Student: The target is an AraC effector-binding domain-containing protein from Bacillaceae.

Target sequence: MSDLTLRAAETELGEFRLVGIRVLCPPDQYPDEIPLAINLLSERLTEIKGAVNSDRLVGAFKVKEDSPEEDGYWIGIEVKEFISIPDGMFSLEIPPQKYASLRHKGPNNEIKNSYRKLHSWIEEKGYKRLKNKWHIEIHHSWESIEDLDIVLLDTIA

Starting minibinder: MTPRERLAILQERGRRLRPEEFARAAAELGFRLLQVEEQGGELVVIMEYRDGALAIARVPAPPR

Folding the sequences together gives this model.
């Protein structure tokens, strides 16, 4: 049996574009409501033009909002460019950013444990979490809440 | 008041509101009801916030 351990790492992403739905719920409810939001978006994926990397969905959020328009969780699919945006959907461009990443494979109700590990790693390394910048979650699997495959990306400096 | 704070207020009030009262309270806070689903003794209330966002609240289901 391979003895691989997923560990936190630093990574950078260039700019990218998302089209999807913006979701609001009370903060403690996001683990319950993000799977619902993904299902709702999935019913409308064929409306989105210019999709790339269609085997994954991307979540974006800010920990500290500077305005009411920044409140929520944006769940979408990456697009090459903005063409026509379906009714009720957002378009969002994420700038180039540096992240601390950790891949979570397992049940939905353990994601908060993965975030605790990631936050501890960030502190140990002396990075600062940039709470007013876009934080990212890359959902590689979402059909079973017992078997999620999601990359957590906390934006750092 | 942030949209998240508005939603939290609505969810807490909704624990004690009849459906028509809930719809009125939601409208006053900027939410329009779209769909209600029952899940495990809860009602999952799906709404549209005035800027197009999808807002989700959970309230106890009425007893049968």

Every structure here is predicted, and every binding outcome is inferred from those structures rather than measured.

What happens with methionine in place of Glu37, on the binder's first strand?

Tutor: Glu37 has no consistent contact with the target, and the edit is predicted to leave binding about the same. The methionine only grazes target Leu36, probably burying too little surface to matter. The starting design stays.

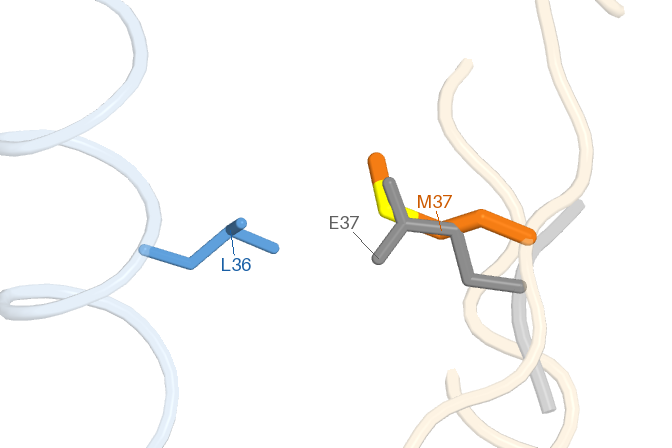
Methionine in place of binder Glu37 near target Leu36, with the old side chain gray, the new one orange and the target blue. The close-ups each come from a single predicted structure, whose polar contacts are dashed; the description keeps to bonds found in a majority of the models.

Student: What about threonine in place of Ile56, on the binder's third strand?

Tutor: Ile56 forms a backbone hydrogen bond with target Leu24 and rests against target Glu33 and Leu36. Threonine is predicted to impair binding severely, and no reliable bound arrangement emerges. It branches like isoleucine but is smaller and polar, which suggests that this site needs hydrophobic bulk.

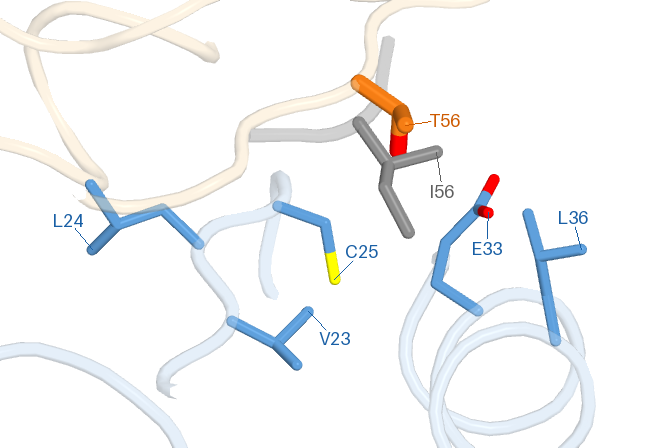
Threonine in place of binder Ile56, with target Leu24, Glu33 and Leu36.

Student: And asparagine in place of Ile56?

Tutor: Replacing that same packing side chain with asparagine is predicted to impair binding. It hydrogen-bonds to target Glu33, but the packing and the backbone bond are gone. One polar contact apparently cannot make up for them, so isoleucine stays.

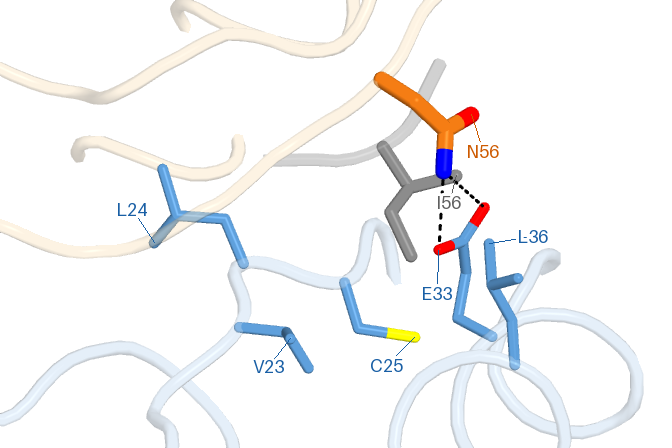
Asparagine in place of binder Ile56, with target Leu24, Glu33 and Leu36.

Student: How does leucine in place of Gln11, in the binder's first helix, fare?

Tutor: Gln11 hydrogen-bonds to target Gln29. The edit is predicted to impair binding. Leucine lies against target Pro26 but cannot make that bond, and binder Leu7 loses contact with target Leu24. Those losses probably outweigh the new packing.

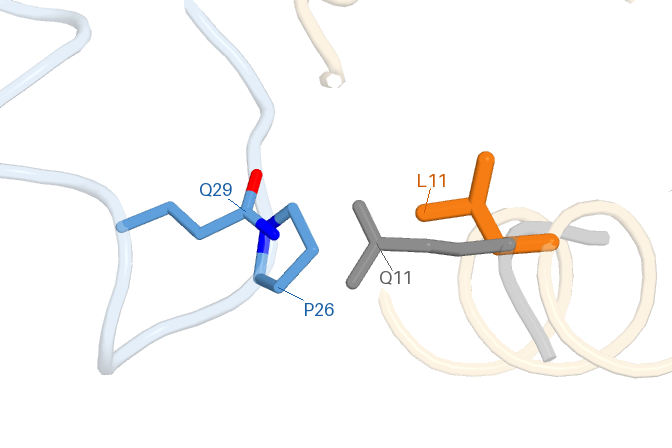
Leucine in place of binder Gln11, with target Pro26 and Gln29.

Student: In the same helix, what does tryptophan in place of Arg4 do?

Tutor: Arg4 lies against target Pro27 and Asp71, forms salt bridges with target Glu65 and Asp71, and hydrogen-bonds to the latter through its backbone. Tryptophan is predicted to impair binding. It keeps the packing but loses the polar links, while binder Pro3 loses touch with target Asp71. This acidic patch seems to want a positive charge.

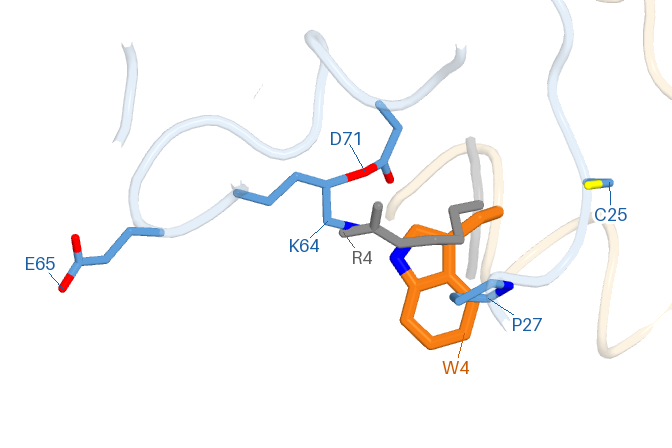
Tryptophan in place of binder Arg4, with target Pro27, Glu65 and Asp71.

Student: What about tyrosine in place of the binder's Gln11?

Tutor: This again removes the glutamine that bonds to target Gln29, and it is predicted to impair binding greatly. The binder cannot be placed with confidence, so contacts offer no explanation. Perhaps neither leucine nor a bulky ring can imitate a slim, flexible amide.

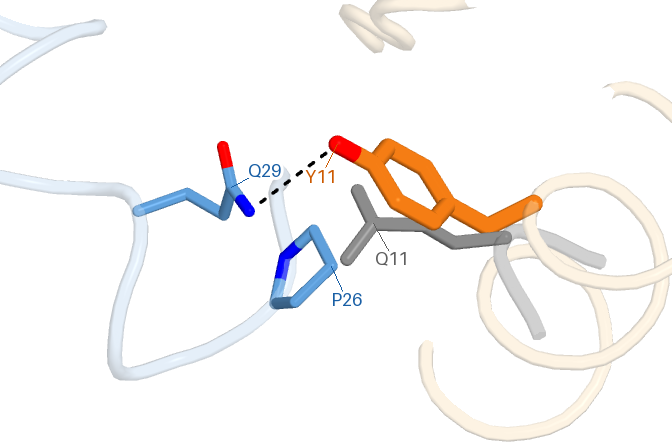
Tyrosine in place of binder Gln11, with target Pro26 and Gln29.

Student: And phenylalanine in place of Ala55, on the binder's third strand?

Tutor: Ala55 only brushes target Leu24. Phenylalanine is predicted to impair binding sharply, leaving no trustworthy model of the complex. The binder residues on either side pair with the target's backbone, so a large ring here may wedge the strands apart.

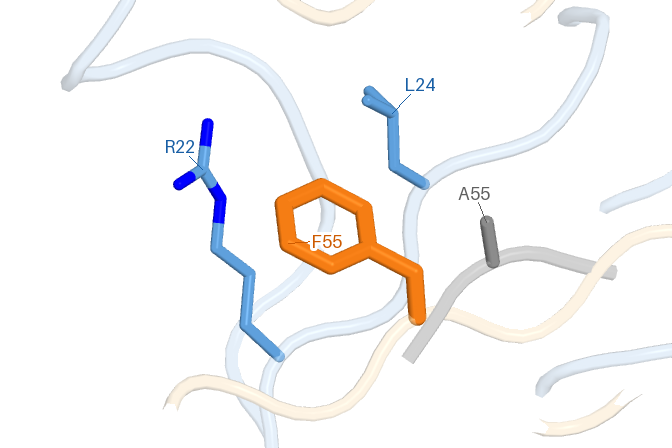
Phenylalanine in place of binder Ala55, with target Arg22 and Leu24.

Student: What comes of glutamine in place of Asp51, in a binder loop?

Tutor: Asp51 forms a salt bridge with target Arg22. Predicted binding hardly changes. Glutamine gives up the bridge and just grazes target Asp87, binder Pro3 loses its packing, and binder Arg50 nears the similarly charged target Arg22. New packing of binder Ile46 against target Leu36 and Leu40 may compensate. The start remains the best design so far.

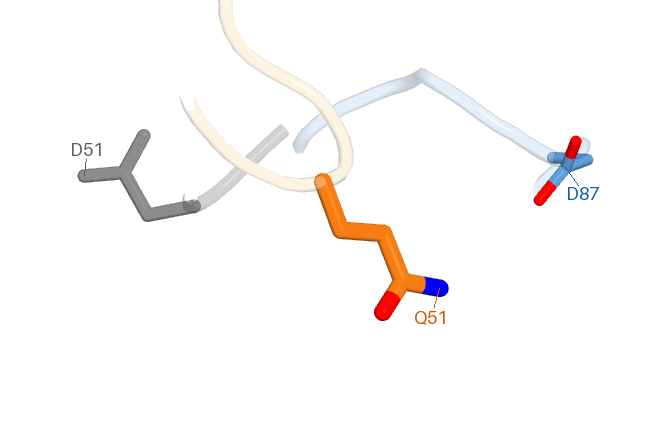
Glutamine in place of binder Asp51 near target Asp87, with the old binder overlaid on the new pose.

Student: Suppose the binder has both leucine in place of Gly14 and serine in place of Ala53?

Tutor: Gly14, in the first helix, has no lasting target contact, while Ala53, on the third strand, touches target Arg22 and Leu24. Together the edits are predicted to improve binding, and this variant becomes the best design so far.

Serine rests against target Arg22 and adds a hydrogen bond to it, whereas the leucine finds no steady partner. Binder Arg4 gains hydrogen bonds to the target's Tyr30 and Cys25 backbone, and binder Thr2 meets target Pro68 as binder Pro3 loses its packing. The hydroxyl may secure the strand, or leucine may steady the helix, but neither edit can be credited alone.

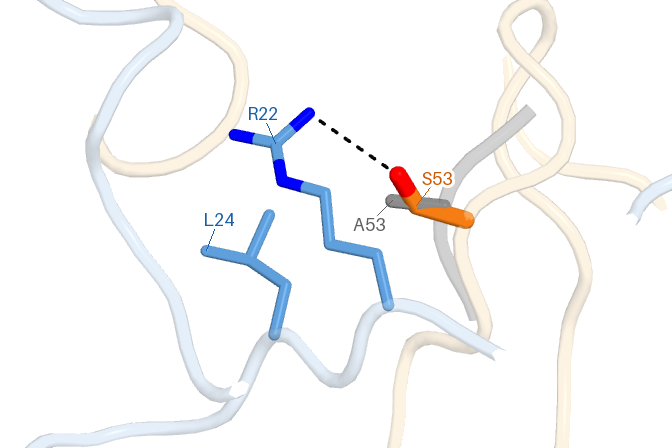
Serine in place of binder Ala53, with target Arg22 and Leu24.

Student: With both carried forward, what about arginine in place of Ala27, in the binder's second helix?

Tutor: Ala27 makes no regular contact with the target, and binding is predicted to stay much the same. Arginine makes none either, which probably explains the result. The edit is not kept.

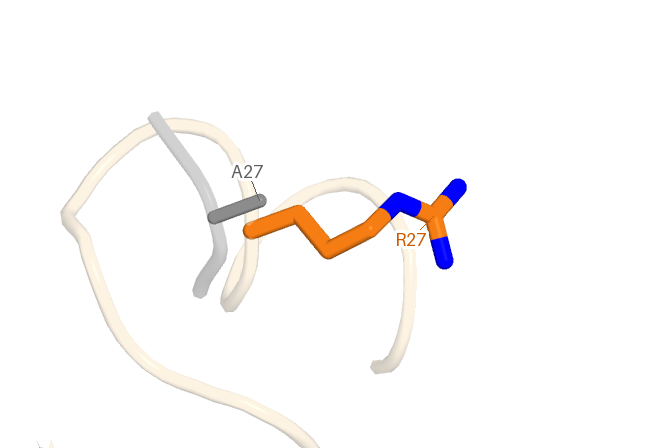
Arginine in place of binder Ala27, with no target residue near enough to draw.

Student: What if the binder takes aspartate in place of Pro3 along with glutamine in place of Asp51?

Tutor: Pro3, in the first helix, now only skims target Leu24, and Asp51 pairs with target Arg22. The combination is predicted to impair binding. Aspartate also skims that leucine, while glutamine has no steady partner. Binder Arg50 approaches target Arg22, binder Thr2 leaves target Pro68, and binder Leu54 leaves target Ala37 and Leu40. Lost packing and poorer charge pairing may both contribute. Glutamine alone was neutral in the starting design, so the blame is hard to assign.

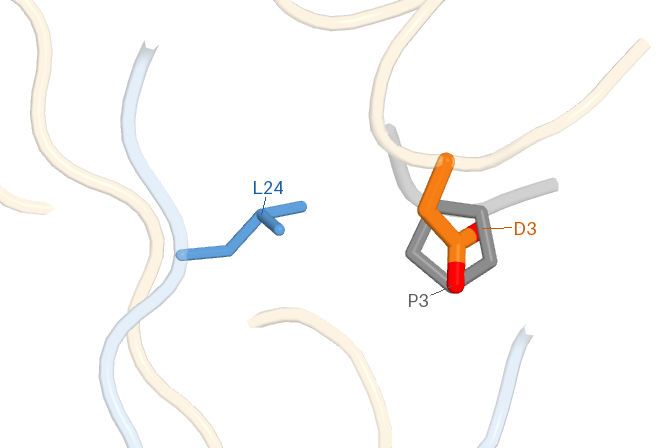
Aspartate in place of binder Pro3, with target Leu24.

Student: How about phenylalanine in place of Leu54, on the binder's third strand?

Tutor: Leu54 makes backbone hydrogen bonds with target Arg22 and Leu24, and its side chain nestles among target Ile21, Ala37 and Leu40. This edit is predicted to impair binding. The backbone bonds survive and binder Ile56 gains contact with target Val23, but the ring misses target Ala37, and binder Ser53 loses its hydrogen bond to target Arg22. A flat ring probably fits less well than branched leucine.

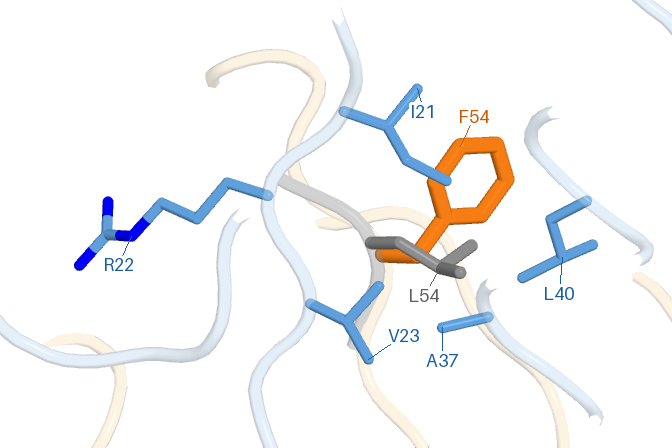
Phenylalanine in place of binder Leu54, with target Ile21, Ala37 and Leu40.

Student: And tyrosine in place of Leu54?

Tutor: Compared with leucine in that same hydrophobic patch, tyrosine is predicted to leave binding essentially unchanged. It too misses target Ala37, but it hydrogen-bonds to target Arg44, which may offset the ring's poorer fit. Contacts along the first helix also shift, with binder Arg4 trading its hydrogen bonds for a salt bridge to target Glu65. Leucine stays.

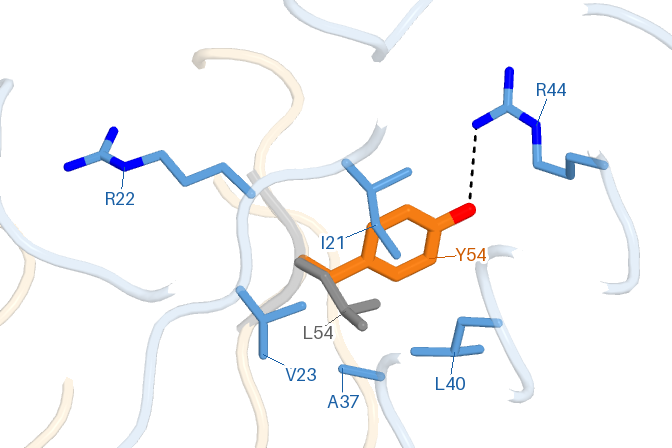
Tyrosine in place of binder Leu54, with target Ile21, Ala37, Leu40 and Arg44.

Student: What does valine in place of Glu48 do on the binder's second strand?

Tutor: Glu48 makes only glancing contact with target Gly88. Valine is predicted to improve binding, and it joins the best design so far. It has no consistent target contact, so the interface does not explain the gain. Valine's preference for strands might stabilize the binder itself.

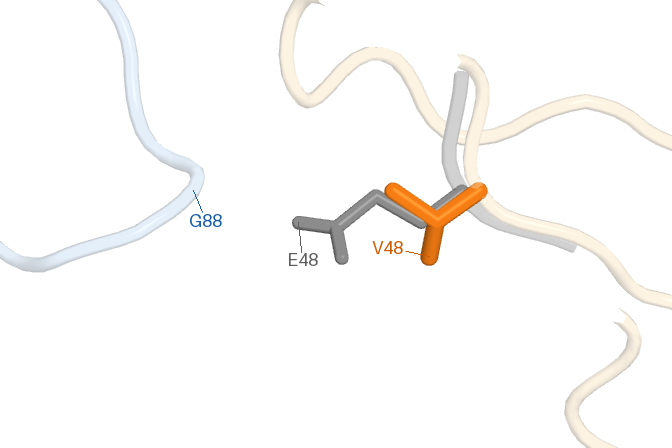
Valine in place of binder Glu48, with target Gly88.

Student: On that strand, what about tryptophan in place of Val44?

Tutor: Val44 scarcely reaches target Leu36. The edit is predicted to impair binding badly. Tryptophan presses against target Asp32, Glu33 and Leu36, and the binder's first helix gains contacts, although its Arg4 loses the bond to the backbone of target Cys25. The large ring may push the binder out of its preferred position despite the added contact.

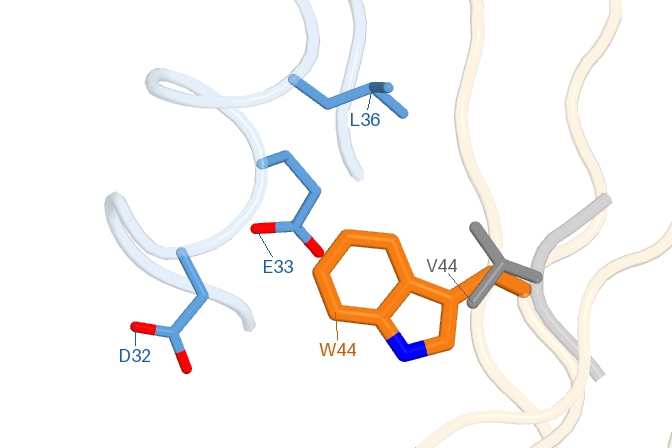
Tryptophan in place of binder Val44, with target Asp32, Glu33 and Leu36.

Student: How does a binder variant fare with phenylalanine in place of Arg4 and tyrosine in place of Ile56?

Tutor: Arg4 engages target Cys25, Pro27, Tyr30 and Asp71, while Ile56 engages target Leu24, Glu33 and Leu36. The pair is predicted to impair binding severely, and no dependable complex results. Losing the charge and crowding the strand are both plausible causes, but they cannot be separated.

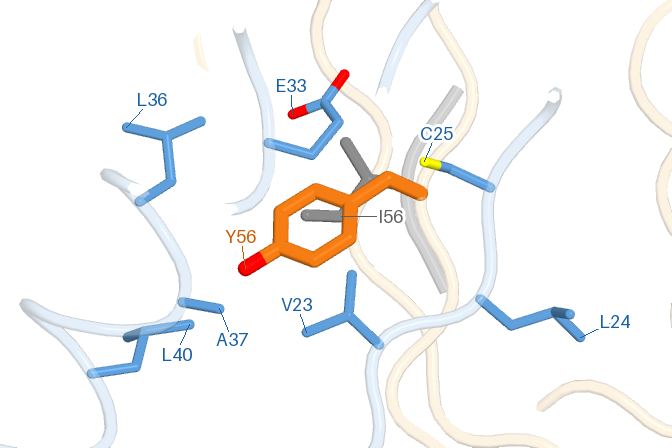
Tyrosine in place of binder Ile56, with target Leu24, Glu33 and Leu36.

Student: What about lysine in place of the binder's Leu54?

Tutor: In the best design so far, Leu54 pairs with the target strand and sits against target Ala37 and Leu40. Lysine is predicted to impair binding drastically, with no convincing placement of the binder. Burying a charge in that hydrophobic patch is probably too costly.

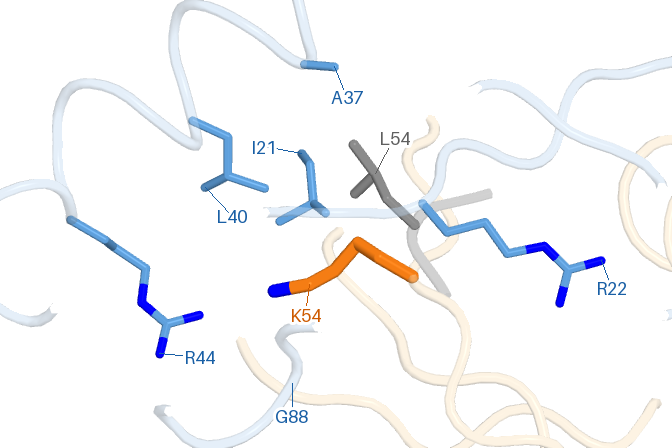
Lysine in place of binder Leu54, with target Ile21, Arg22, Ala37, Leu40 and Arg44.

Student: And valine in place of Ala57, on the binder's third strand?

Tutor: Ala57 lightly brushes target Gln29. This edit is predicted to improve binding and is carried forward. Valine settles against target Pro26, so a modest increase in size likely adds nonpolar contact while suiting the strand.

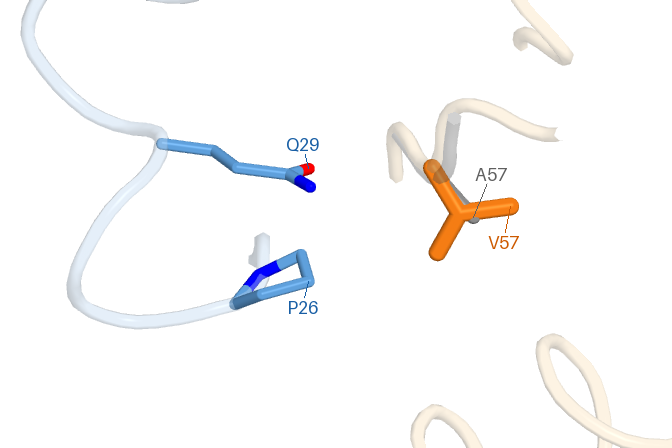
Valine in place of binder Ala57, with target Pro26 and Gln29.

Student: What happens to the binder with tyrosine in place of Arg4 and lysine in place of Arg58?

Tutor: Arg4 still holds target Cys25, Pro27, Tyr30 and Asp71, and Arg58, on the third strand, lies against target Glu33 in a salt bridge. Together the edits are predicted to impair binding greatly. Tyrosine instead touches target Leu24 and Glu70, lysine touches target Gln29 and bridges to target Asp32, and binder Thr2 loses target Pro68. Losing the arginine's network in the first helix would fit the other variants there, but the lysine may also contribute.

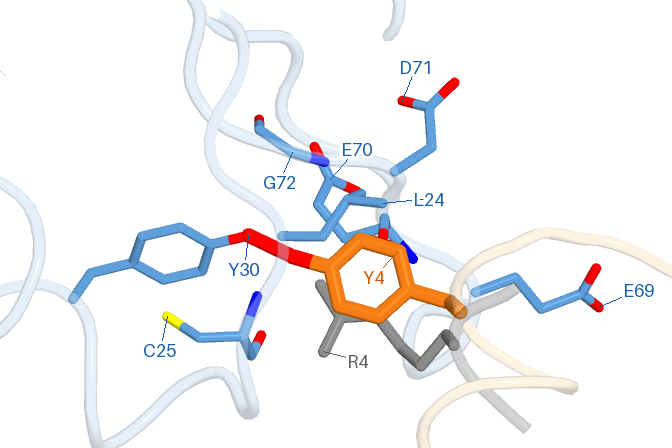
Tyrosine in place of binder Arg4, with target Leu24, Cys25, Tyr30, Glu70 and Asp71.

Student: Which design is best overall?

Tutor: It has leucine in place of Gly14, valine in place of Glu48, serine in place of Ala53 and valine in place of Ala57. Together these are predicted to improve binding greatly over the start, with a confidently modelled interface.

Final sequence: MTPRERLAILQERLRRLRPEEFARAAAELGFRLLQVEEQGGELVVIMVYRDGSLAIVRVPAPPR

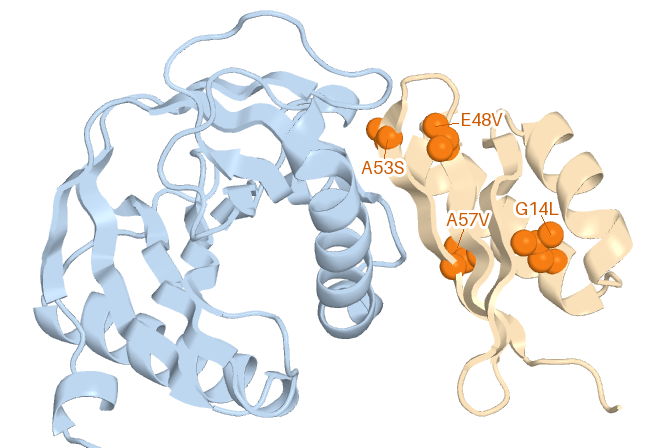
The final complex, with the target pale blue, the binder pale orange and side chains that differ from the start as orange spheres.

Student: So what does this target want from a binder?

Tutor: The predictions favor a binder strand whose backbone pairs with target Arg22 and Leu24. On it, binder Leu54 and Ile56 present branched hydrophobic side chains to the target helix bearing Leu36, Ala37 and Leu40, although tyrosine is tolerated at binder position 54. A small residue suits binder position 55, and valine at 57 reaches target Pro26.

Around that core, they favor polar partners: binder Arg4 for target Asp71, Tyr30 and the Cys25 backbone, and binder Arg58 for target Glu33, though Arg58 is never changed alone. Binder Ser53 and Asp51 meet target Arg22, but the serine's benefit is seen only alongside binder Leu14, and the aspartate is replaceable in the starting design. Binder Gln11 and Val48 are also preferred, despite having no steady contact in the final model.

The predictions disfavor aromatic residues at binder position 4, polar ones at 56, lysine or phenylalanine at 54, and large rings at 11, 44 or 55, even where the extra bulk touches more of the target.